Researcher: The target is a PE domain-containing protein, and the binder is a 69-residue minibinder.
Target sequence: MAEPHITLDPNSLNPVEEKLRGPLEDQLSSALQAATVKIEQGYAGESVEQVTTMLLEQSKAGLHPDIAAGFNPDHEQLRHVAETIVDRA
Starting binder: NEELEEGNGPGSLKALLKRTYRLAKKYRPYVKEMKRAVKKAGGKASEKEKRFVNLLEDSVEIVEEAENN

A model of the two together, with the target as the first chain:
């Protein structure tokens, strides 16, 4: 099973920011992966658009509020994860 | 493996990294205590709390090194 991962574009990062990128990616990826599993297990026929919204909301619910407030993954890539969930159901 | 990029706007990469830096500085005096509390709670600790402590553990060392060098 392919697990979704958040990547942060490293362009123009100073050295401290570059070192912090990994821990932040791990945090965001962990939250998205947990949301994916939960939605897959509870899938009840929601549309791709509904699952896309659920993925974002559930990911944010698993993050510290200050991190969640800034978490805005690319919508079309998030929709692709949602399509995979719906297709597997 | 599926990879998603962080988008533009208020959730930009720089903004998230700045927030991470500030949180690491704010919680630096408490990280060891927070880790012990999560370990003691075990399965009762929420995924949110576990993730945050993990982020802090990794980030505090980076911030301390940057400030001391």
């Amino acid at each position: 099973m392919a697990e979704p991962h958040i990547t942060l574009d490293p362009n123009s990062l100073n050295p401290v920011e570059e070192k912090l990128r990994g821990p932040l990616e791990d945090q965001l990826s962990s939250a998205l992966q947990a949301a994916t599993v939960k939605i897959e297990q509870g899938y009840a026929g929601e549309s791709v658009e509904q699952v896309t919204t659920m993925l974002l909301e559930q990911s944010k619910a698993g993050l510290h509020p200050d991190i969640a407030a800034g978490f805005n993954p690319d919508h079309e890539q998030l929709r692709h994860v949602a399509e995979t969930i719906v297709d597997r159901a | 493996n599926e990879e998603l990029e962080e988008g533009n706007g208020p959730g930009s990469l720089k903004a998230l990294l700045k927030r991470t830096y500030r949180l690491a500085k704010k919680y630096r005096p408490y990280v060891k205590e927070m880790k012990r509390a999560v370990k003691k709670a075990g399965g009762k600790a929420s995924e949110k709390e576990k993730r945050f402590v993990n982020l802090l553990e990794d980030s505090v060392e980076i911030v301390e090194e940057a400030e001391n060098n």
Where does the binder sit, and how far can we trust what we say about it?

Modeller: It pairs its first strand with the target's strand around His5 and Thr7, and lays two helices against the target's helices, mostly between Val16 and Ala34 and near His64 and Ile67. The structures and the outcomes alike are computed by a prediction model, not measured, so real binding may differ. Each variant is compared with the parent sequence, the best design so far, and its mutations are kept only if it is predicted to do better.

Researcher: If we introduced E2P and E3N, at the start of the strand, should we expect the binder to improve?

Modeller: No, the prediction is no meaningful change, so the parent sequence stays. Glu2 touches the target's His80 and Val81, and its backbone pairs with His5. Pro2 keeps that pairing but rests against Ala2 instead. Position 3 lies at the margin, near the target's His5, Thr7 and Gln77, with either residue. Neither side chain seems to carry much of the predicted binding.

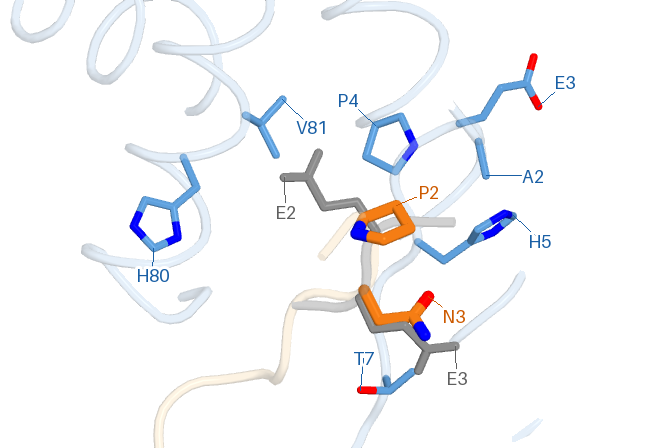
Close-up of E2P and E3N, old side chains in gray and new ones in orange, with the target's Ala2, Glu3, Pro4, His5, Thr7, His80 and Val81 in blue. Dashes in these pictures mark polar contacts in a single prediction; the description keeps to bonds found in a majority of the models.

Researcher: Hey, E5A in the strand with L17Y in helix 1 and I62A in helix 2: good idea or bad idea for binding?

Modeller: Good idea; predicted affinity rises by a large margin. Ala5 keeps the backbone hydrogen bonds Glu5 makes with the target's Asp74 and Gln77. Tyr17 still covers Leu13, Glu17, Leu20 and Leu24 and now reaches Arg21 too. Ala62 keeps Lys19 but gives up Leu20. The ring at 17 probably suits this mix of greasy and charged residues, but three mutations arrive together, so none can claim the gain. All three enter the parent sequence.

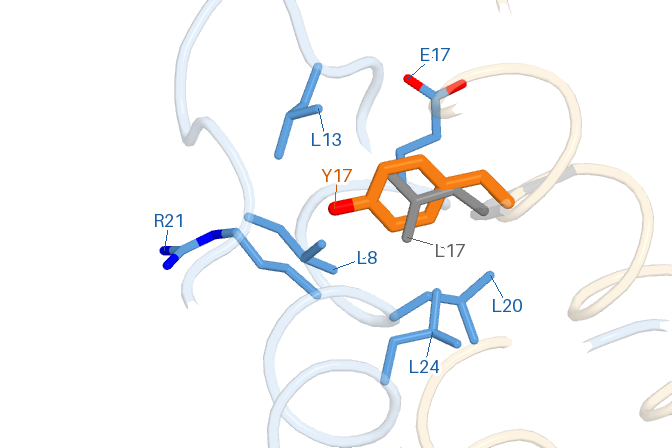
Close-up of L17Y with the target's Leu8, Leu13, Glu17, Leu20, Arg21 and Leu24.

Researcher: How would E3N, Y17W and V63I, taken together, change the binder's engagement with the target?

Modeller: They are predicted to weaken it greatly, so the parent sequence stands. Yet Trp17 keeps all of Tyr17's contacts, adds the target's Leu8, and hydrogen-bonds to the backbone of Glu17. Asn3 loses the backbone hydrogen bond Glu3 makes to Gln77. Position 63, in helix 2, is peripheral: Val63 grazes Leu20, and Ile63 grazes Val16. The listed contacts don't explain so large a drop, and the variant doesn't show which mutation causes it.

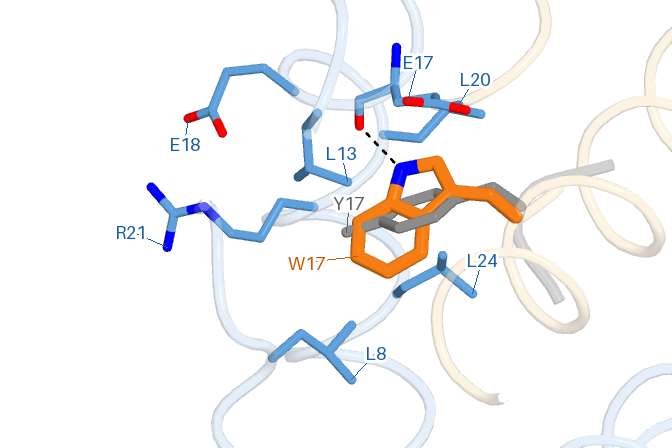
Close-up of Y17W with the target's Leu8, Leu13, Glu17, Glu18, Leu20, Arg21 and Leu24.

Researcher: Is binding to the target worse or better with E2P, Y17L and A62I?

Modeller: Much worse, by prediction, and none of the three is kept. Leu17 holds on to the target's Leu13, Glu17, Leu20 and Leu24 but loses Arg21. Pro2 gives up the pairing with His5 and a hydrogen bond to His80. Ile62, by contrast, gains Leu20 and Pro23 beside Lys19. Losing the aromatic ring at 17 is a plausible cause, since leucine is smaller and has no hydroxyl, but this variant can't isolate it.

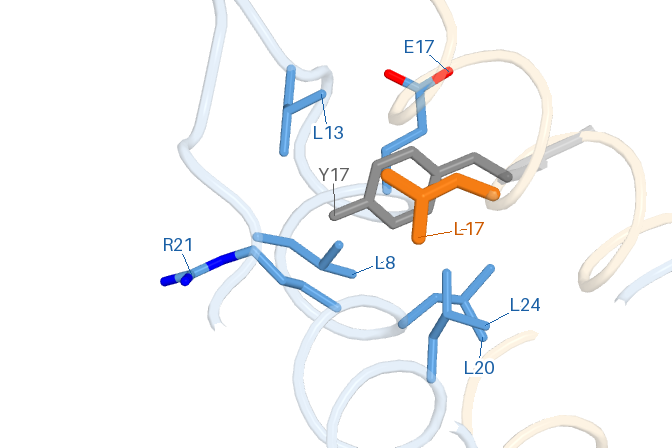
Close-up of Y17L with the target's Leu8, Leu13, Glu17, Leu20, Arg21 and Leu24.

Researcher: Is binding to the target enhanced by the variant carrying N1W at the tip of the chain, with T20M and L23F in helix 1?

Modeller: No, it is predicted to be strongly diminished, and the parent sequence is unchanged. Trp1 spreads over the target's Ala2, Glu3, Pro4, Val81 and Thr84, where Asn1 touches only Ala2. Met20 keeps Thr20's contact with Leu24. Phe23 stays against His64 but trades Ile67 for Asp66. Swapping a greasy neighbour for a charged one may hurt, though the three mutations can't be separated. More contact at the tip, at least, doesn't rescue the design.

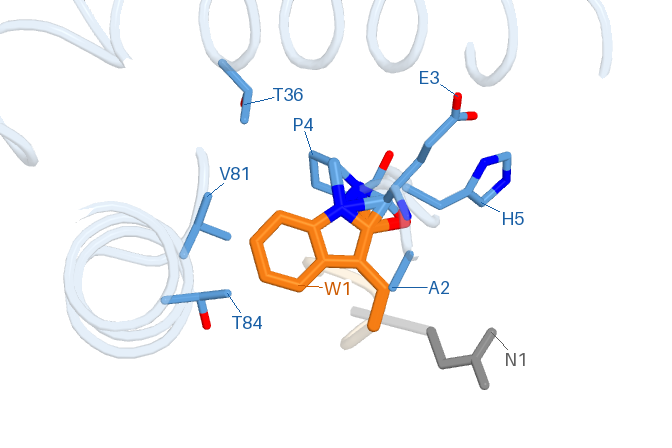
Close-up of N1W with the target's Ala2, Glu3, Pro4, His5, Thr36, Val81 and Thr84.

Researcher: Does A5E, with S59L in helix 2, favour binding or disfavour it?

Modeller: It disfavours it, with a large predicted loss, so Ala5 and Ser59 stay. Glu5 makes the same backbone hydrogen bonds to the target's Asp74 and Gln77 as Ala5. Leu59 settles against Leu20, which Ser59 only grazes, while the binder's Leu16 loses Ile67. One likely factor is charge: Glu5 brings a negative side chain close to the negative Asp74. S59L could share the blame.

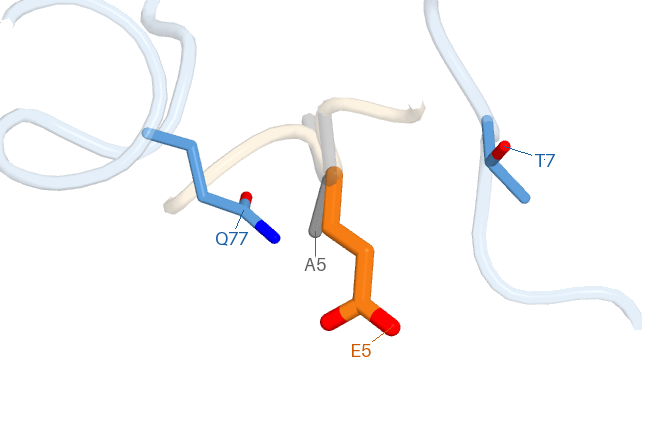
Close-up of A5E with the target's Thr7 and Gln77.

Researcher: If we introduced F52Y and A66F, both in helix 2, should we expect the binder to improve?

Modeller: No, expect a steep decline; neither is carried forward. Tyr52 still rests against the target's His64, as Phe52 does. Phe66 touches Pro15, Val16 and Lys19, where Ala66 reaches only Val16. On paper the interface grows, so the contacts don't account for the result, and it isn't clear which mutation is responsible.

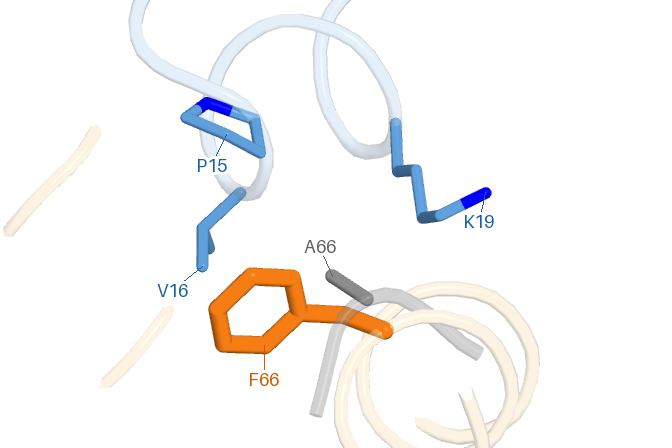
Close-up of A66F with the target's Pro15, Val16 and Lys19.

Researcher: Hey, R19K in helix 1 with A62I in helix 2: good idea or bad idea for binding?

Modeller: Good idea; predicted affinity rises, a plain gain rather than a huge one. Lys19 stays against the target's Asp66, just as Arg19 does. Ile62 keeps Lys19 of the target and regains Leu20, which Ala62 can't reach. Nearby, the binder's Tyr21 also gains Leu20, while Ala66 loses Val16. The larger greasy side chain at 62 probably helps, though the pair is tested together. Both mutations join the parent sequence, which puts the starting isoleucine back at 62.

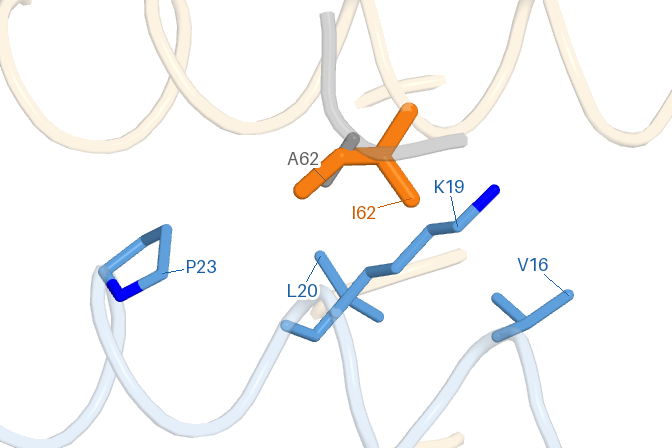
Close-up of A62I with the target's Val16, Lys19, Leu20 and Pro23.

Researcher: How would E2P and K19R change the binder's engagement with the target?

Modeller: They are predicted to leave it essentially unchanged, so the parent sequence stays. In this parent, Glu2 pairs with the backbone of the target's Glu3 and His5, hydrogen-bonds to His80 and touches Val81. Pro2 keeps only marginal contact around there. Arg19 holds the same place against Asp66 as Lys19. Both are positively charged, which probably makes them interchangeable beside an aspartate. The contacts lost at position 2 seem to cost little.

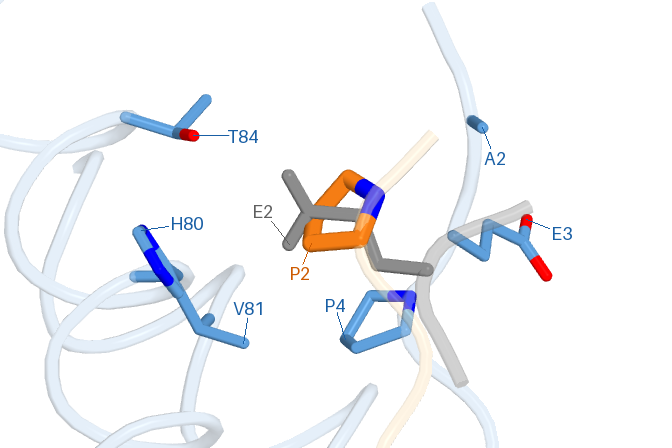
Close-up of E2P with the target's Ala2, Glu3, Pro4, His80, Val81 and Thr84.

Researcher: Is binding to the target worse or better with N8V in the loop, L23R in helix 1 and R51M in helix 2?

Modeller: Much worse, according to the prediction, and the parent sequence is kept. The model can't place any of the three new residues reliably, so there are no new contacts to read. What is at stake is clearer. Leu23 sits against the target's His64 and Ile67. Arg51 touches Gln27, Ser30 and Ala31, and its side chain hydrogen-bonds to Ser30 and to the backbone of Gly62. Asn8 only grazes Asp74. Methionine can't replace arginine's hydrogen bonds, and a charged Arg23 suits a greasy spot poorly; either could contribute.

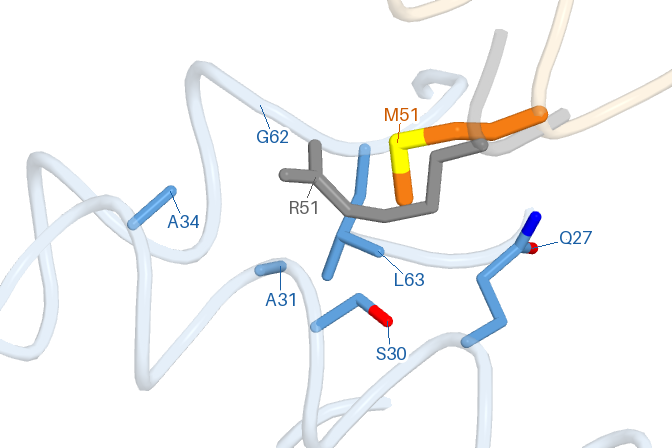
Close-up of R51M with the target's Gln27, Ser30, Ala31, Ala34, Gly62 and Leu63.

Researcher: Is binding to the target enhanced by the variant with E2P, K19R and L55F, the last one in helix 2?

Modeller: No, it is predicted to be essentially unaltered, and the parent sequence stays. Phe55 keeps the target's Pro23 and Gln27 but loses Leu55's contact with Ile67. Pro2 rests against Ala2, Glu3 and Pro4 and still pairs with His5, while Arg19 stays on Asp66. Position 55 apparently accepts either large greasy side chain.

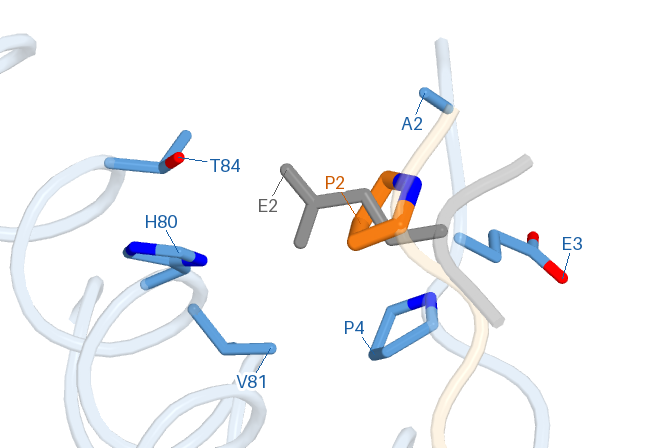
Close-up of E2P with the target's Ala2, Glu3, Pro4, His80, Val81 and Thr84.

Researcher: Does the combination of L4S, E6L and Y17L favour binding or disfavour it?

Modeller: It disfavours it, with a large predicted loss, so none is adopted. Leu4 normally touches the target's Ile6, Leu32, Gln77, Leu78 and Val81, and pairs with His5 and Thr7. Here Leu6 takes over nearly all of that, while Ser4 moves to Pro4. The binder's Gly7 picks up the backbone bonds to Asp74 and Gln77 that Ala5 makes in the parent. It looks as if the strand slips by two residues to keep a leucine in the greasy pocket. That sacrifices Glu6's contacts with Phe71 and Asn72, and Leu17 again loses Arg21.

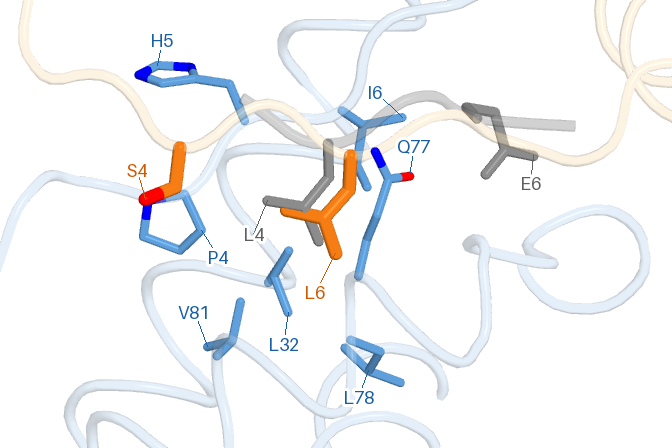
Close-up of E6L and L4S, with the old binder laid onto the new pose, and the target's Pro4, His5, Ile6, Leu32, Gln77, Leu78 and Val81.

Researcher: If we introduced E2P and E3N into the current parent sequence, should we expect the binder to improve?

Modeller: No, expect no meaningful change, so both glutamates stay. Pro2 retains only its backbone pairing with the target's His5, losing His80 and Val81. Asn3 loses Glu3's hydrogen bond to Thr7 and its backbone bond to Gln77. That the prediction holds steady suggests these side chains, at the outer end of the strand, add little.

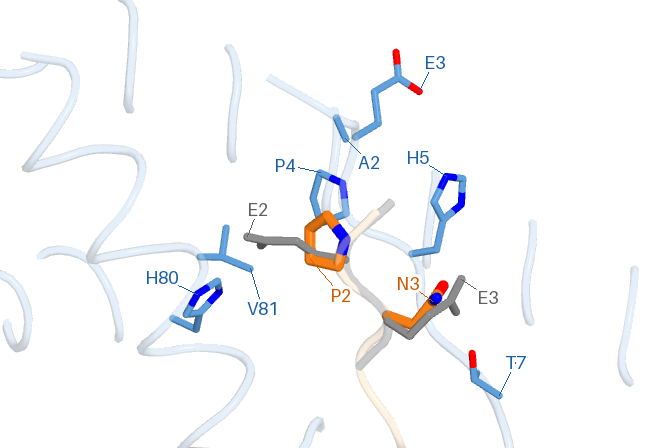
Close-up of E2P and E3N with the target's Ala2, Glu3, Pro4, His5, Thr7, His80 and Val81.

Researcher: Hey, E3N and A5S: good idea or bad idea for binding?

Modeller: Neither, really; predicted binding holds steady and the parent sequence is kept. Ser5 makes the same backbone hydrogen bonds to the target's Asp74 and Gln77 as Ala5. Asn3 again drops to marginal contact with His5, Thr7 and Gln77. Serine is small and uncharged like alanine, which probably explains why it is tolerated.

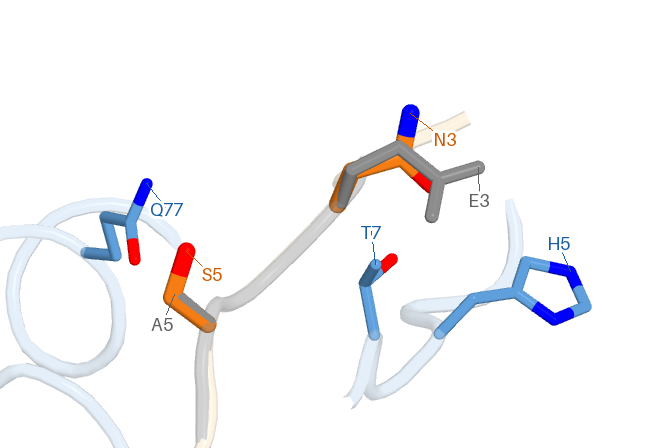
Close-up of A5S and E3N with the target's His5, Thr7 and Gln77.

Researcher: How would E3N and Y17L change the binder's engagement with the target?

Modeller: They are predicted to weaken it greatly, and Tyr17 stays. Leu17 keeps the target's Leu13, Glu17, Leu20 and Leu24 but loses Arg21. Farther off, the binder's Glu65 loses its salt bridge with Lys19. E3N appears in two other variants of this same parent with no meaningful effect, so Y17L is the likely culprit. This is the clearest hint yet that the tyrosine itself matters.

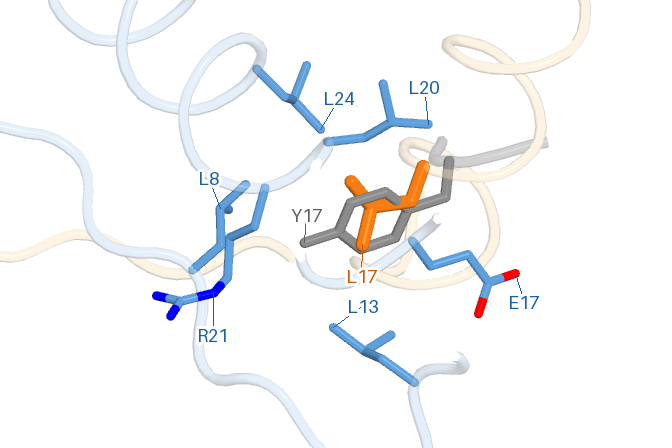
Close-up of Y17L with the target's Leu8, Leu13, Glu17, Leu20, Arg21 and Leu24.

Researcher: Is binding to the target worse or better with E2A, K19W and L55F?

Modeller: Worse, the model predicts, a plain loss rather than a collapse, so the parent sequence holds. Ala2 keeps the pairing with the target's His5 but loses His80 and Val81. Phe55 gives up Ile67, as before. Trp19 still lies against Asp66, but without lysine's positive charge. Since L55F is tolerated in another variant, K19W is the leading suspect, though E2A isn't tested apart from it.

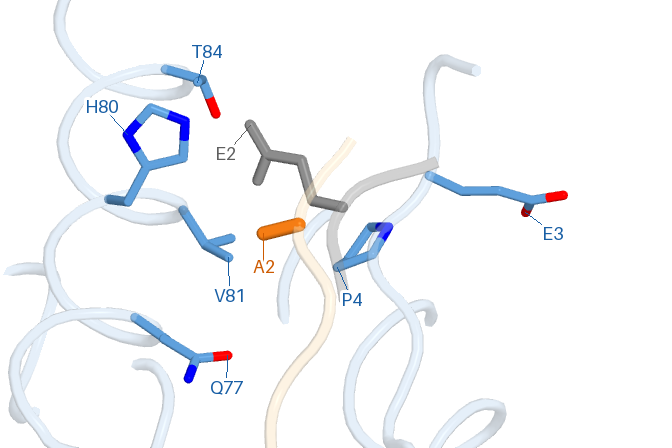
Close-up of E2A with the target's Glu3, Pro4, Gln77, His80, Val81 and Thr84.

Researcher: Is binding to the target enhanced by the variant with L4S and Y17L?

Modeller: No, it is predicted to be strongly diminished, and neither is kept. Ser4 retains just a hydrogen bond to the target's Thr7; the greasy contacts with Ile6, Leu32, Leu78 and Val81 disappear, as does the backbone pairing with His5. Glu2 loses its pairing too. A small polar serine is a poor fit for that pocket, but Y17L probably accounts for part of the loss.

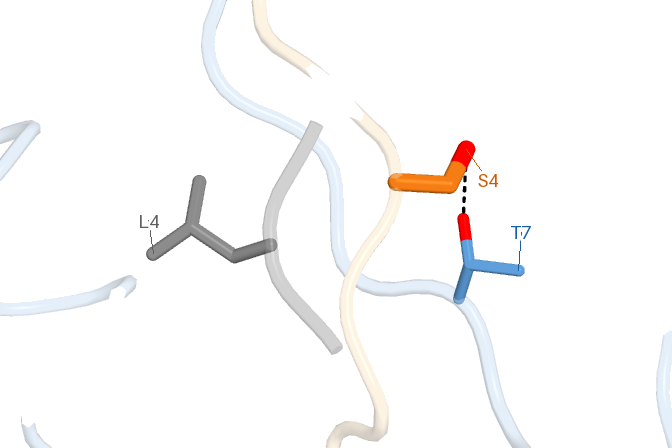
Close-up of L4S, with the old binder laid onto the new pose, and the target's Thr7.

Researcher: Which sequence comes out best overall, then?

Modeller: The parent sequence as it now stands, which differs from the starting binder by E5A, L17Y and R19K. It is predicted to bind far better than the start, and the model is confident of its interface.
Best design: NEELAEGNGPGSLKALYKKTYRLAKKYRPYVKEMKRAVKKAGGKASEKEKRFVNLLEDSVEIVEEAENN

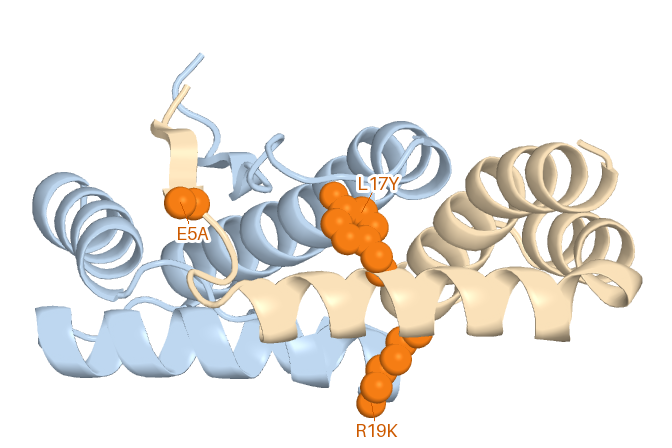
The whole complex, target in pale blue and binder in pale orange, with the side chains that differ from the start as orange spheres.

Researcher: What does this target want from a binder?

Modeller: The predictions favour a greasy anchor in the strand, an aromatic residue in helix 1 and well-matched charges around them. At position 4, leucine fills the pocket formed by the target's Ile6, Leu32, Leu78 and Val81; serine there appears only in variants with large losses, always alongside Y17L. Position 5 works through its backbone, so a small uncharged side chain is favoured, and glutamate beside Asp74 is best avoided.

Position 17 wants tyrosine. Leucine does badly every time it replaces it, and tryptophan fares no better in its one test, despite its extra contacts. Position 19 favours a positive charge facing Asp66, with lysine and arginine roughly equal.

In helix 2, Arg51 looks worth keeping for its hydrogen bonds, position 55 takes leucine or phenylalanine, and isoleucine seems preferable to alanine at 62. Leu23 is also best left greasy and unchanged, though its replacements are tested only in company. Positions 2 and 3 are forgiving, so they offer little to gain. Above all, more contacts don't guarantee a better prediction: bulky additions at positions 1 and 66 come with large losses, even if their partners may share the blame.